The binder covered a largely helical surface on a TraR/DksA family transcriptional regulator from Rhodothalassium salexigens. One part of that surface was a helix presenting alanines, a methionine and an arginine. The other was a patch where a leucine lay among arginines and aspartates.

Target sequence: MSRKLDLARFEELLMRMKSEIEADHTASAESRETVELDQSRVGRLSRMDALAAQAMSSAVAERRRTALRRIEAALARIDEGEFGYCLHCGDPIDVRRLDLDPATPLCVTCSRDHDGSSR

Starting binder, a 92-residue minibinder with three helices: DLFKAFQEALNSLENIFNSFIDDVFEYIEENGPSEEERKEFLEEKEEELKEKFEELLEELKEQGGPGEVFFSKNLVKEYEKKLEKFKEIIEQ

Co-folded model of the target and the binder:
Amino acid sequence: MSRKLDLARFEELLMRMKSEIEADHTASAESRETVELDQSRVGRLSRMDALAAQAMSSAVAERRRTALRRIEAALARIDEGEFGYCLHCGDPIDVRRLDLDPATPLCVTCSRDHDGSSR
Amino acid sequence: DLFKAFQEALNSLENIFNSFIDDVFEYIEENGPSEEERKEFLEEKEEELKEKFEELLEELKEQGGPGEVFFSKNLVKEYEKKLEKFKEIIEQ
């Protein structure tokens, strides 16, 4: 099986996605400002809003780290000659699905089974 | 607690959106639809996606708690961003 389809194009796309995540992280640095909690005795309601904002910022940051790891894994698959094949069943992944998300590890069928279970 | 609650909401949003994406590509692959058929199907599935997203927001409101407004606003931003990206790609 040839592994020559569009690999250079997908590598460029993955690198662009990586750069976009890093640019969004820089822009989002303002939203990760931490409110000092020294005044917790006086501003309990304000403190709860600040805690919720901090939790939200932390969760978004964690998702960005996960997205970066997925991108790195996809780049590694390009290097190993395994890019474009479903990690579960081994079938080729539709190129349009890879255009939408080149970091996807599963074909449509396996993705659906993994998400929704056999029900 | 707050961190877990928002992580679960983001996971739910991602699952809802991935199911929507999978439905669209499965339909296109199995049916080879015309442009009009694809557009009609996308509108139907986008409405289903919106309904599921609104159910997710309602669940957050029913749980209540501090920061629910911040969670809801940011979930809406994430939803709109994901949908915009998908439409850019599917329109070619």
């Amino acid at each position: 099986m040839s592994r020559k389809l569009d690999l250079a194009r997908f590598e460029e796309l993955l690198m662009r996605m990586k750069s976009e995540i890093e640019a969004d992280h820089t822009a989002s640095a303002e939203s990760r400002e931490t409110v000092e909690l020294d005044q917790s005795r006086v501003g309990r309601l304000s403190r709860m809003d600040a805690l919720a904002a901090q939790a939200m910022s932390s969760a978004v940051a964690e998702r960005r780290r996960t997205a970066l790891r997925r991108i790195e894994a996809a780049l590694a698959r390009i290097d190993e000659g395994e890019f474009g094949y479903c990690l579960h069943c081994g079938d080729p992944i539709d190129v349009r699905r890879l255009d939408l998300d080149p970091a996807t590890p599963l074909c449509v069928t396996c993705s659906r089974d993994h998400d929704g279970s056999s029900r | 607690d707050l961190f877990k609650a928002f992580q679960e909401a983001l996971n739910s949003l991602e699952n809802i959106f991935n199911s929507f994406i999978d439905d669209v590509f499965e339909y296109i692959e199995e049916n080879g639809p015309s442009e009009e058929e694809r557009k009609e199907f996308l509108e139907e599935k986008e409405e289903e996606l919106k309904e599921k997203f609104e159910e997710l927001l309602e669940e957050l409101k029913e749980q209540g708690g501090p920061g629910e407004v911040f969670f809801s606003k940011n979930l809406v931003k994430e939803y709109e961003k994901k949908l915009e990206k998908f439409k850019e790609i599917i329109e070619q």

The binder's first helix ran across both parts of the site, and its third helix added mostly nonpolar contacts. All structures and changes in binding described here were computed, and none was measured. A script chose the mutations and applied each trial to the baseline, the best design up to that point.

Trial 1 made N15S in the first helix, where the binder's Asn15 only grazed the target's Asp115. The predicted effect was strongly positive, and the variant became the baseline. Ser15 had no lasting contact with the target. Elsewhere, binder Leu10 gained packing on target Val60 and binder Lys85 on target Leu100, while binder Pro66 and Phe70 left target Met48 and Ala53. A smaller side chain may have let the helices settle differently, though the contacts at position 15 did not explain so large a gain.

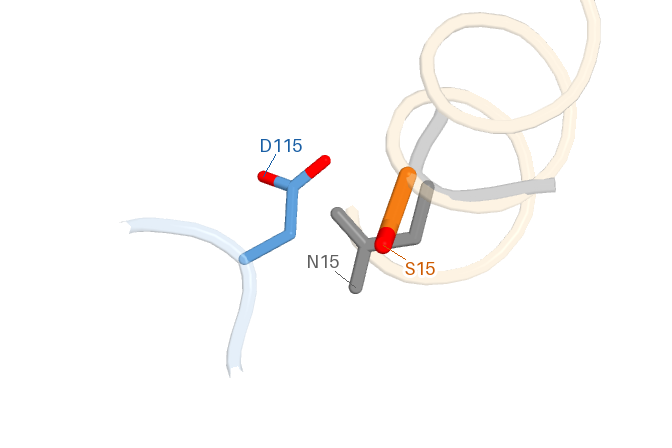
N15S beside target Asp115, with the old side chain in gray, the new one in orange and the target's residues in blue. The close-ups each come from a single predicted structure, whose polar contacts are dashed; a bond that most other predictions lack is treated as absent in the text.

Trial 2 combined F3Q and D23E in the first helix with F86Y in the third. Phe3 had rested on the target's Ser58 and Ala59, Asp23 had formed a salt bridge with its Arg112, and Phe86 had lain against its Leu100. This was a far poorer predicted binder and was dropped. Gln3 kept the old contacts and added target Ala55, and Tyr86 stayed on Leu100, but Glu23 lost the salt bridge. Glutamate's extra carbon may have misplaced the charge, although added polarity at the other positions could also have cost something.

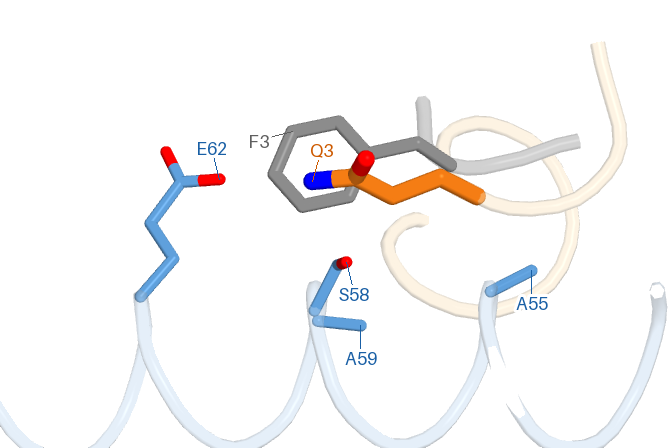
F3Q with target Ala55, Ser58, Ala59 and Glu62.

Trial 3 placed Q7K, N11Q and I28N along the first helix. Asn11 had hydrogen bonded to target Arg63, while Gln7 had brushed target Ala59 and Glu62, and Ile28 target Arg96. The set was predicted to be very harmful, and the baseline stood. The variant could not be placed reliably on the target, so there were no new contacts to read. Lengthening the amide at position 11 might have spoiled the geometry of its hydrogen bond.

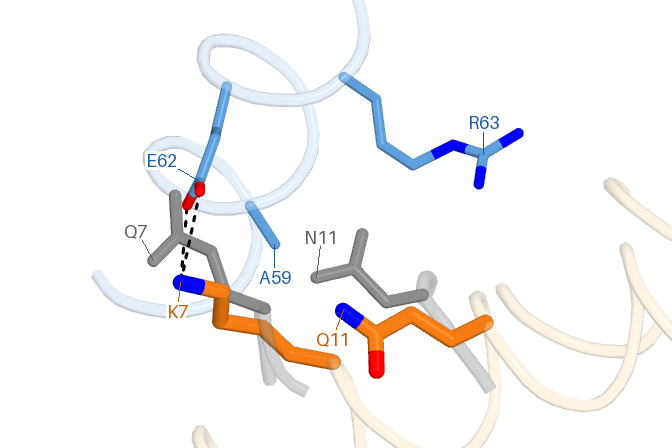
Q7K and N11Q with target Ala59, Glu62 and Arg63.

Trial 4 introduced tyrosines through F3Y, D23Y and F25Y. In the baseline, Phe3 lay on target Ser58 and Ala59, Asp23 paired with target Arg112, and Phe25, also in the first helix, leaned on target Arg96 and Arg97. The variant was expected to be a much weaker binder and was discarded. No dependable binding arrangement emerged. Removing the charge facing Arg112 was a plausible cause, as was crowding from the new hydroxyl at position 25.

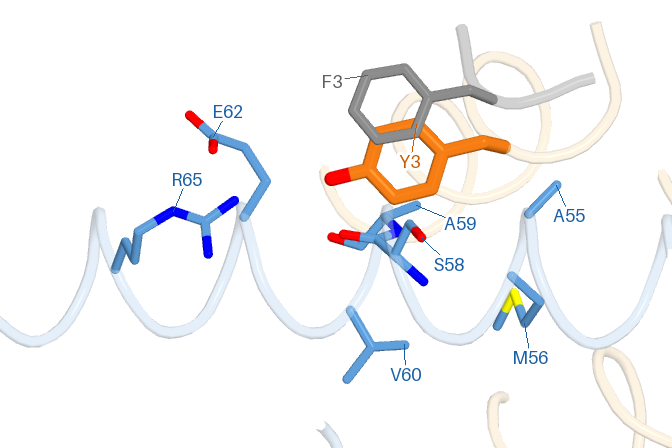
F3Y, with the variant laid onto the earlier design's pose, near target Ala55, Met56, Ser58, Ala59 and Glu62.

Trial 5 joined F3Q to E14M in the first helix and K82I in the third. Phe3 had sat on the target's Ser58 and Ala59, Glu14 had made a salt bridge with its Arg63, and Lys82 had just reached its Leu100. The predicted effect was strongly negative, so nothing was kept. The binder's placement became uncertain. Methionine cannot offset an arginine's charge as glutamate does, which may have contributed, but no mutation was isolated.

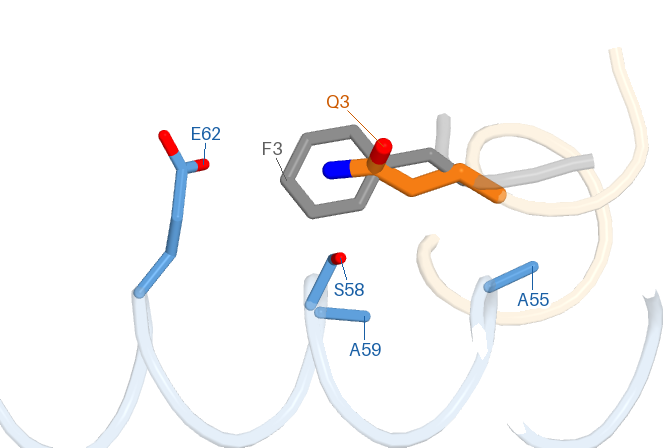
F3Q beside target Ala55, Ser58, Ala59 and Glu62.

Trial 6 made L2M near the start of the first helix, with P66S and F86L in the third. Leu2 had touched target Ala52 and Phe86 target Leu100, while Pro66 had no regular partner. The result was a better predicted binder, and all three mutations entered the baseline. Met2 spanned target Ala52 and Ala55, Ser66 lightly met target Asp49, and Leu86 remained on Leu100. Flexible methionine may have suited the shallow alanine surface, and an aromatic ring seemed unnecessary at position 86, but the gain could only be assigned to the set.

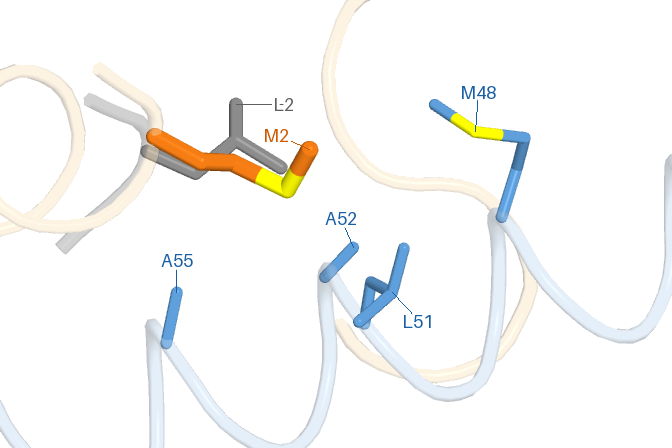
L2M with target Met48, Leu51, Ala52 and Ala55.

Trial 7 tested F3H and E26Q in the first helix with E35K in the second. Phe3 had covered target Ser58 and Ala59, Glu26 had formed a salt bridge with target Arg112, and Glu35 had no persistent target contact. The mutations were predicted to be harmless but offered no clear gain, and were not adopted. His3 only skimmed target Ala55, Lys35 stayed unengaged, and binder Glu14 lost its bridge to target Arg63. Gln26 lay against Arg112 and hydrogen bonded to it, which perhaps made up for the missing charge.

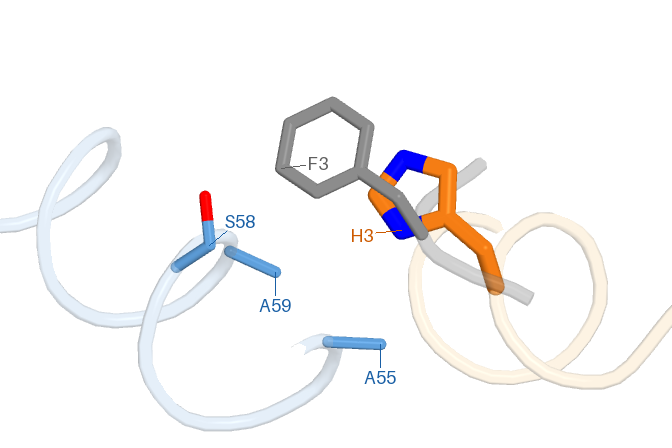
F3H with target Ala55, Ser58 and Ala59.

Trial 8 used E26Q again, now with I21T and N74M. Besides Glu26's bridge to target Arg112, this altered the first helix's Ile21, which packed against target Leu100, and the third helix's Asn74, which had no stable target contact. A much weaker binder was expected, and the baseline was retained. The modelled complex was too uncertain to interpret. Since E26Q had been tolerated in trial 7, suspicion fell on its companions, particularly the smaller, polar threonine beside a leucine.

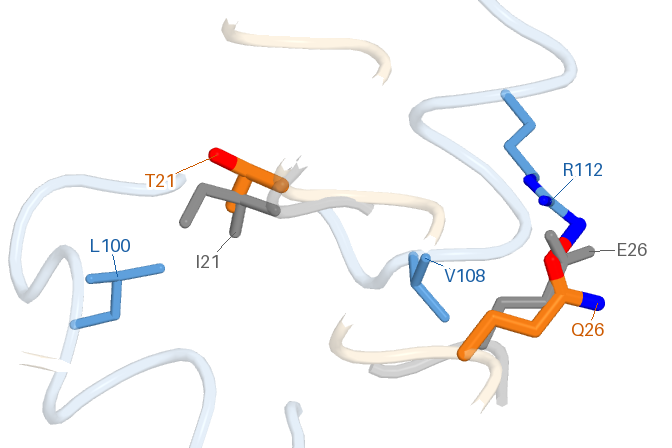
E26Q and I21T with target Leu100, Val108 and Arg112.

Trial 9 made F3Y alone, changing the ring that lay on target Ser58 and Ala59. The predicted effect was neutral, and Phe3 stayed. Tyr3 touched the same residues, suggesting that the hydroxyl found room but no useful role. This pointed toward D23Y or F25Y as the source of the loss in trial 4, though the baseline had since changed.

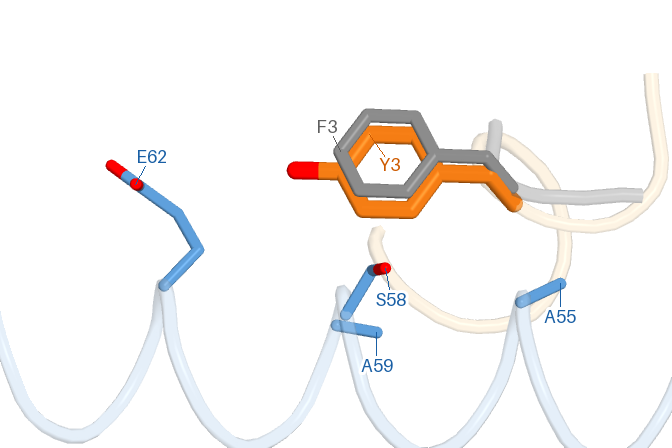
F3Y with target Ala55, Ser58, Ala59 and Glu62.

Trial 10 brought together F3L, F25Y and E29R, all in the first helix. Phe3 had contacted the target's Ser58 and Ala59, Phe25 its Arg96 and Arg97, and Glu29 had sat near the like charge of its Asp94. The combination was predicted to be very harmful and was set aside. It gave no trustworthy bound structure. Reversing the charge at position 29 could in principle have relieved repulsion, but it also added an arginine near an arginine-rich patch. F25Y, shared with trial 4, was another possible cause.

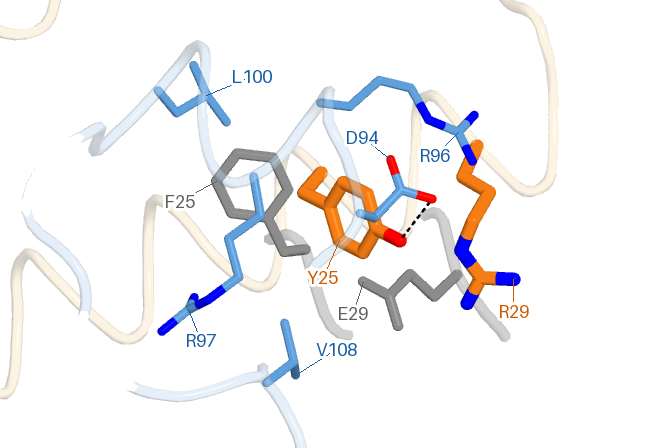
F25Y and E29R with target Asp94, Arg96, Arg97, Leu100 and Val108.

Trial 11 isolated F3H, replacing the phenylalanine over target Ser58 and Ala59. Predicted binding was about the same, leaving the baseline unchanged. His3 rested on target Ala55 and Ser58, while binder Leu10 lost contact with target Val60. The position apparently accepted a smaller, more polar ring.

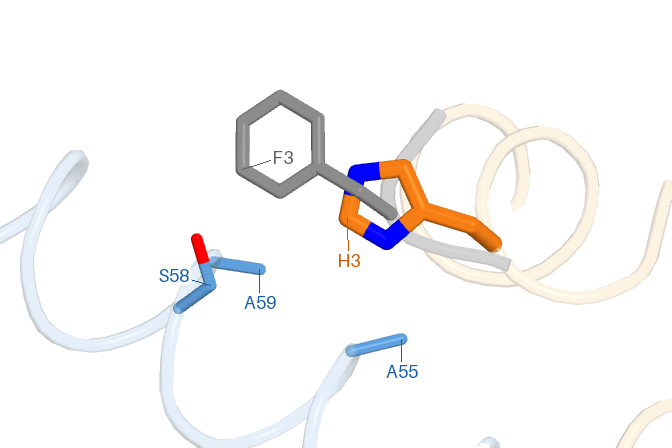
F3H beside target Ala55, Ser58 and Ala59.

Trial 12 combined E26Q with K85V and L86W in the third helix. Glu26 had paired with target Arg112, Lys85 and Leu86 had both packed against target Leu100, and Lys85 had also hydrogen bonded to the backbone of target Asp99. The variant was a far poorer predicted binder and went no further. Its position on the target was unresolved. Valine's side chain cannot donate lysine's hydrogen bond and is less favorable in a helix, and tryptophan may have been too bulky where phenylalanine and leucine had fitted.

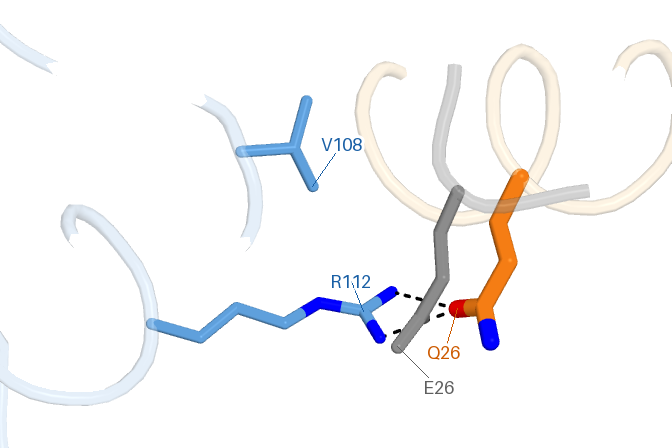
E26Q with target Val108 and Arg112.

Trial 13 made the single mutation L75Y in the third helix, where Leu75 had only a glancing contact with target Arg63. The predicted effect was negative, and leucine was retained. Tyr75 packed against both Val60 and Arg63 of the target, so the contacts alone did not explain the loss. Accommodating the larger ring may have strained the surrounding fit.

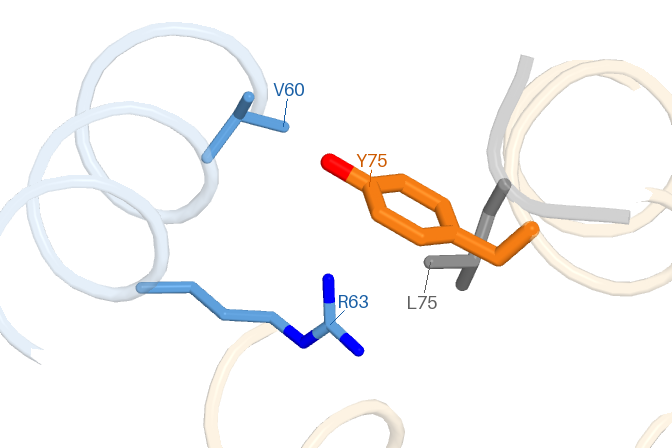
L75Y with target Val60 and Arg63.

Trial 14 made D23E, E26F and L86I. Asp23 and Glu26 had both formed salt bridges with target Arg112, and Leu86 had sat against target Leu100. This variant was expected to bind much more weakly and was not kept. No reliable complex was obtained. Lengthening one acid and removing the other probably disrupted the pairing with Arg112, although isoleucine's branching near the backbone might also have fitted poorly.

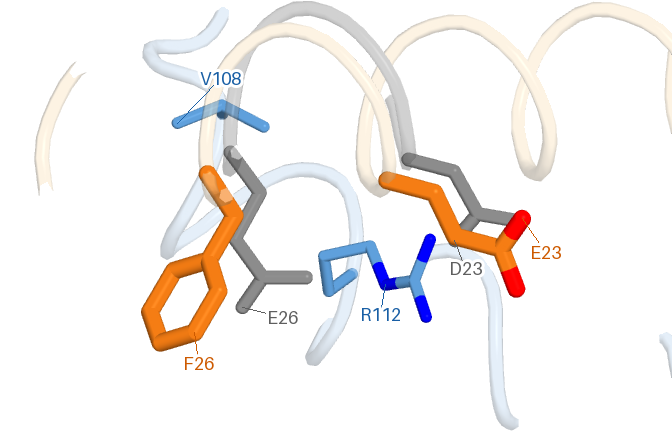
E26F and D23E, with the variant laid onto the earlier design's pose, beside target Val108 and Arg112.

Trial 15 applied E14Y, F25M and E78R. Glu14 and the third helix's Glu78 had each made a salt bridge with target Arg63, while Phe25 had lain on target Arg96 and Arg97. Together the mutations were predicted to be very harmful, and the baseline held. The new contacts could not be established. Replacing both acids near Arg63, one with a positive residue, may have turned attraction into repulsion, and methionine lacked the flat face that Phe25 had offered the arginines.

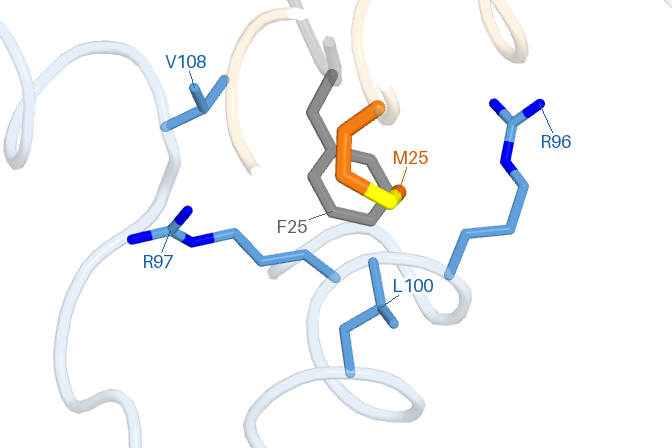
F25M with target Arg96, Arg97, Leu100 and Val108.

Trial 16 combined F3H with L56V in the second helix and F70A in the third. Phe3 had rested on target Ser58 and Ala59, binder Leu56 had no lasting target contact, and Phe70 had grazed target Ser31. The set was predicted to be helpful and became the baseline. His3 packed against target Ala55, while Val56 and Ala70 made no steady contact. The binder shifted, bringing its Phe25 onto target Val108 and its Leu75 onto target Arg63, as its Met2 and Phe6 left target Ala52 and its Leu10 left target Ala59. Because F3H alone had been neutral, the smaller side chains at positions 56 and 70 may have allowed this reseating, singly or in combination.

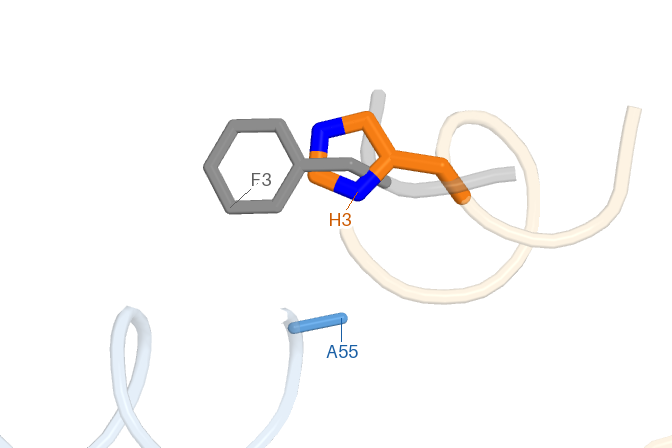
F3H beside target Ala55, with the old binder laid onto the new pose.

The design from trial 16 was the best overall and a far better predicted binder than the start, with a confidently modelled interface. It carried L2M, F3H, N15S, L56V, P66S, F70A and F86L.

Final sequence: DMHKAFQEALNSLESIFNSFIDDVFEYIEENGPSEEERKEFLEEKEEELKEKFEEVLEELKEQGGSGEVAFSKNLVKEYEKKLEKLKEIIEQ

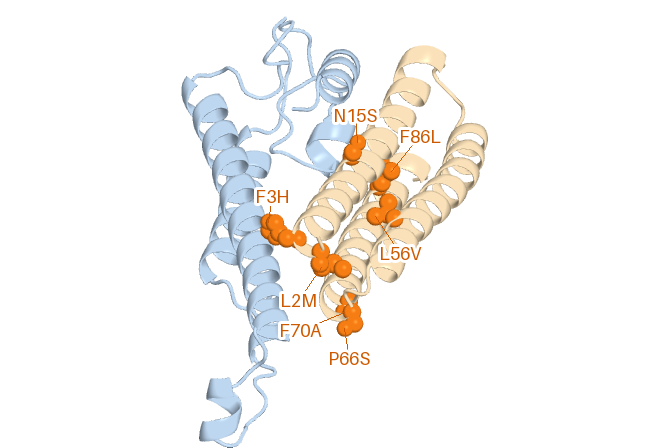
The whole final complex, with the target in pale blue, the binder in pale orange and the side chains that differ from the start as orange spheres.

For this target, the predictions favored nonpolar packing around its Leu100, supplied by binder Ile21, Leu86 and Ile89 together with Lys82 and Lys85, with Lys82 also pairing with target Asp101. They favored acids facing the nearby arginines: binder Asp22 at target Arg97, and binder Asp23 and Glu26 at target Arg112, although glutamine was tolerated at position 26 in one combination. Binder Phe25 covered target Arg96, Arg97 and Val108. On the target helix from Ala55 to Arg63, the binder's Phe6, Phe71 and Leu75 provided hydrophobic cover, and its position 3 accepted phenylalanine, tyrosine or histidine. Some of these roles, including those of Phe6, Asp22, Phe71 and Ile89, rested on modelled contacts alone. Serine at binder position 15 was the only substitution with a predicted benefit on its own.

The predictions disfavored tyrosine at binder position 75. They also went against every combination that changed Asp23 or Phe25, replaced the polar partners of target Arg63, or put threonine, tyrosine or tryptophan beside target Leu100, though those mutations were never tested singly. Overall they favored preserving the charge pairs and nonpolar cover around Leu100 while using smaller side chains at the margins of the interface.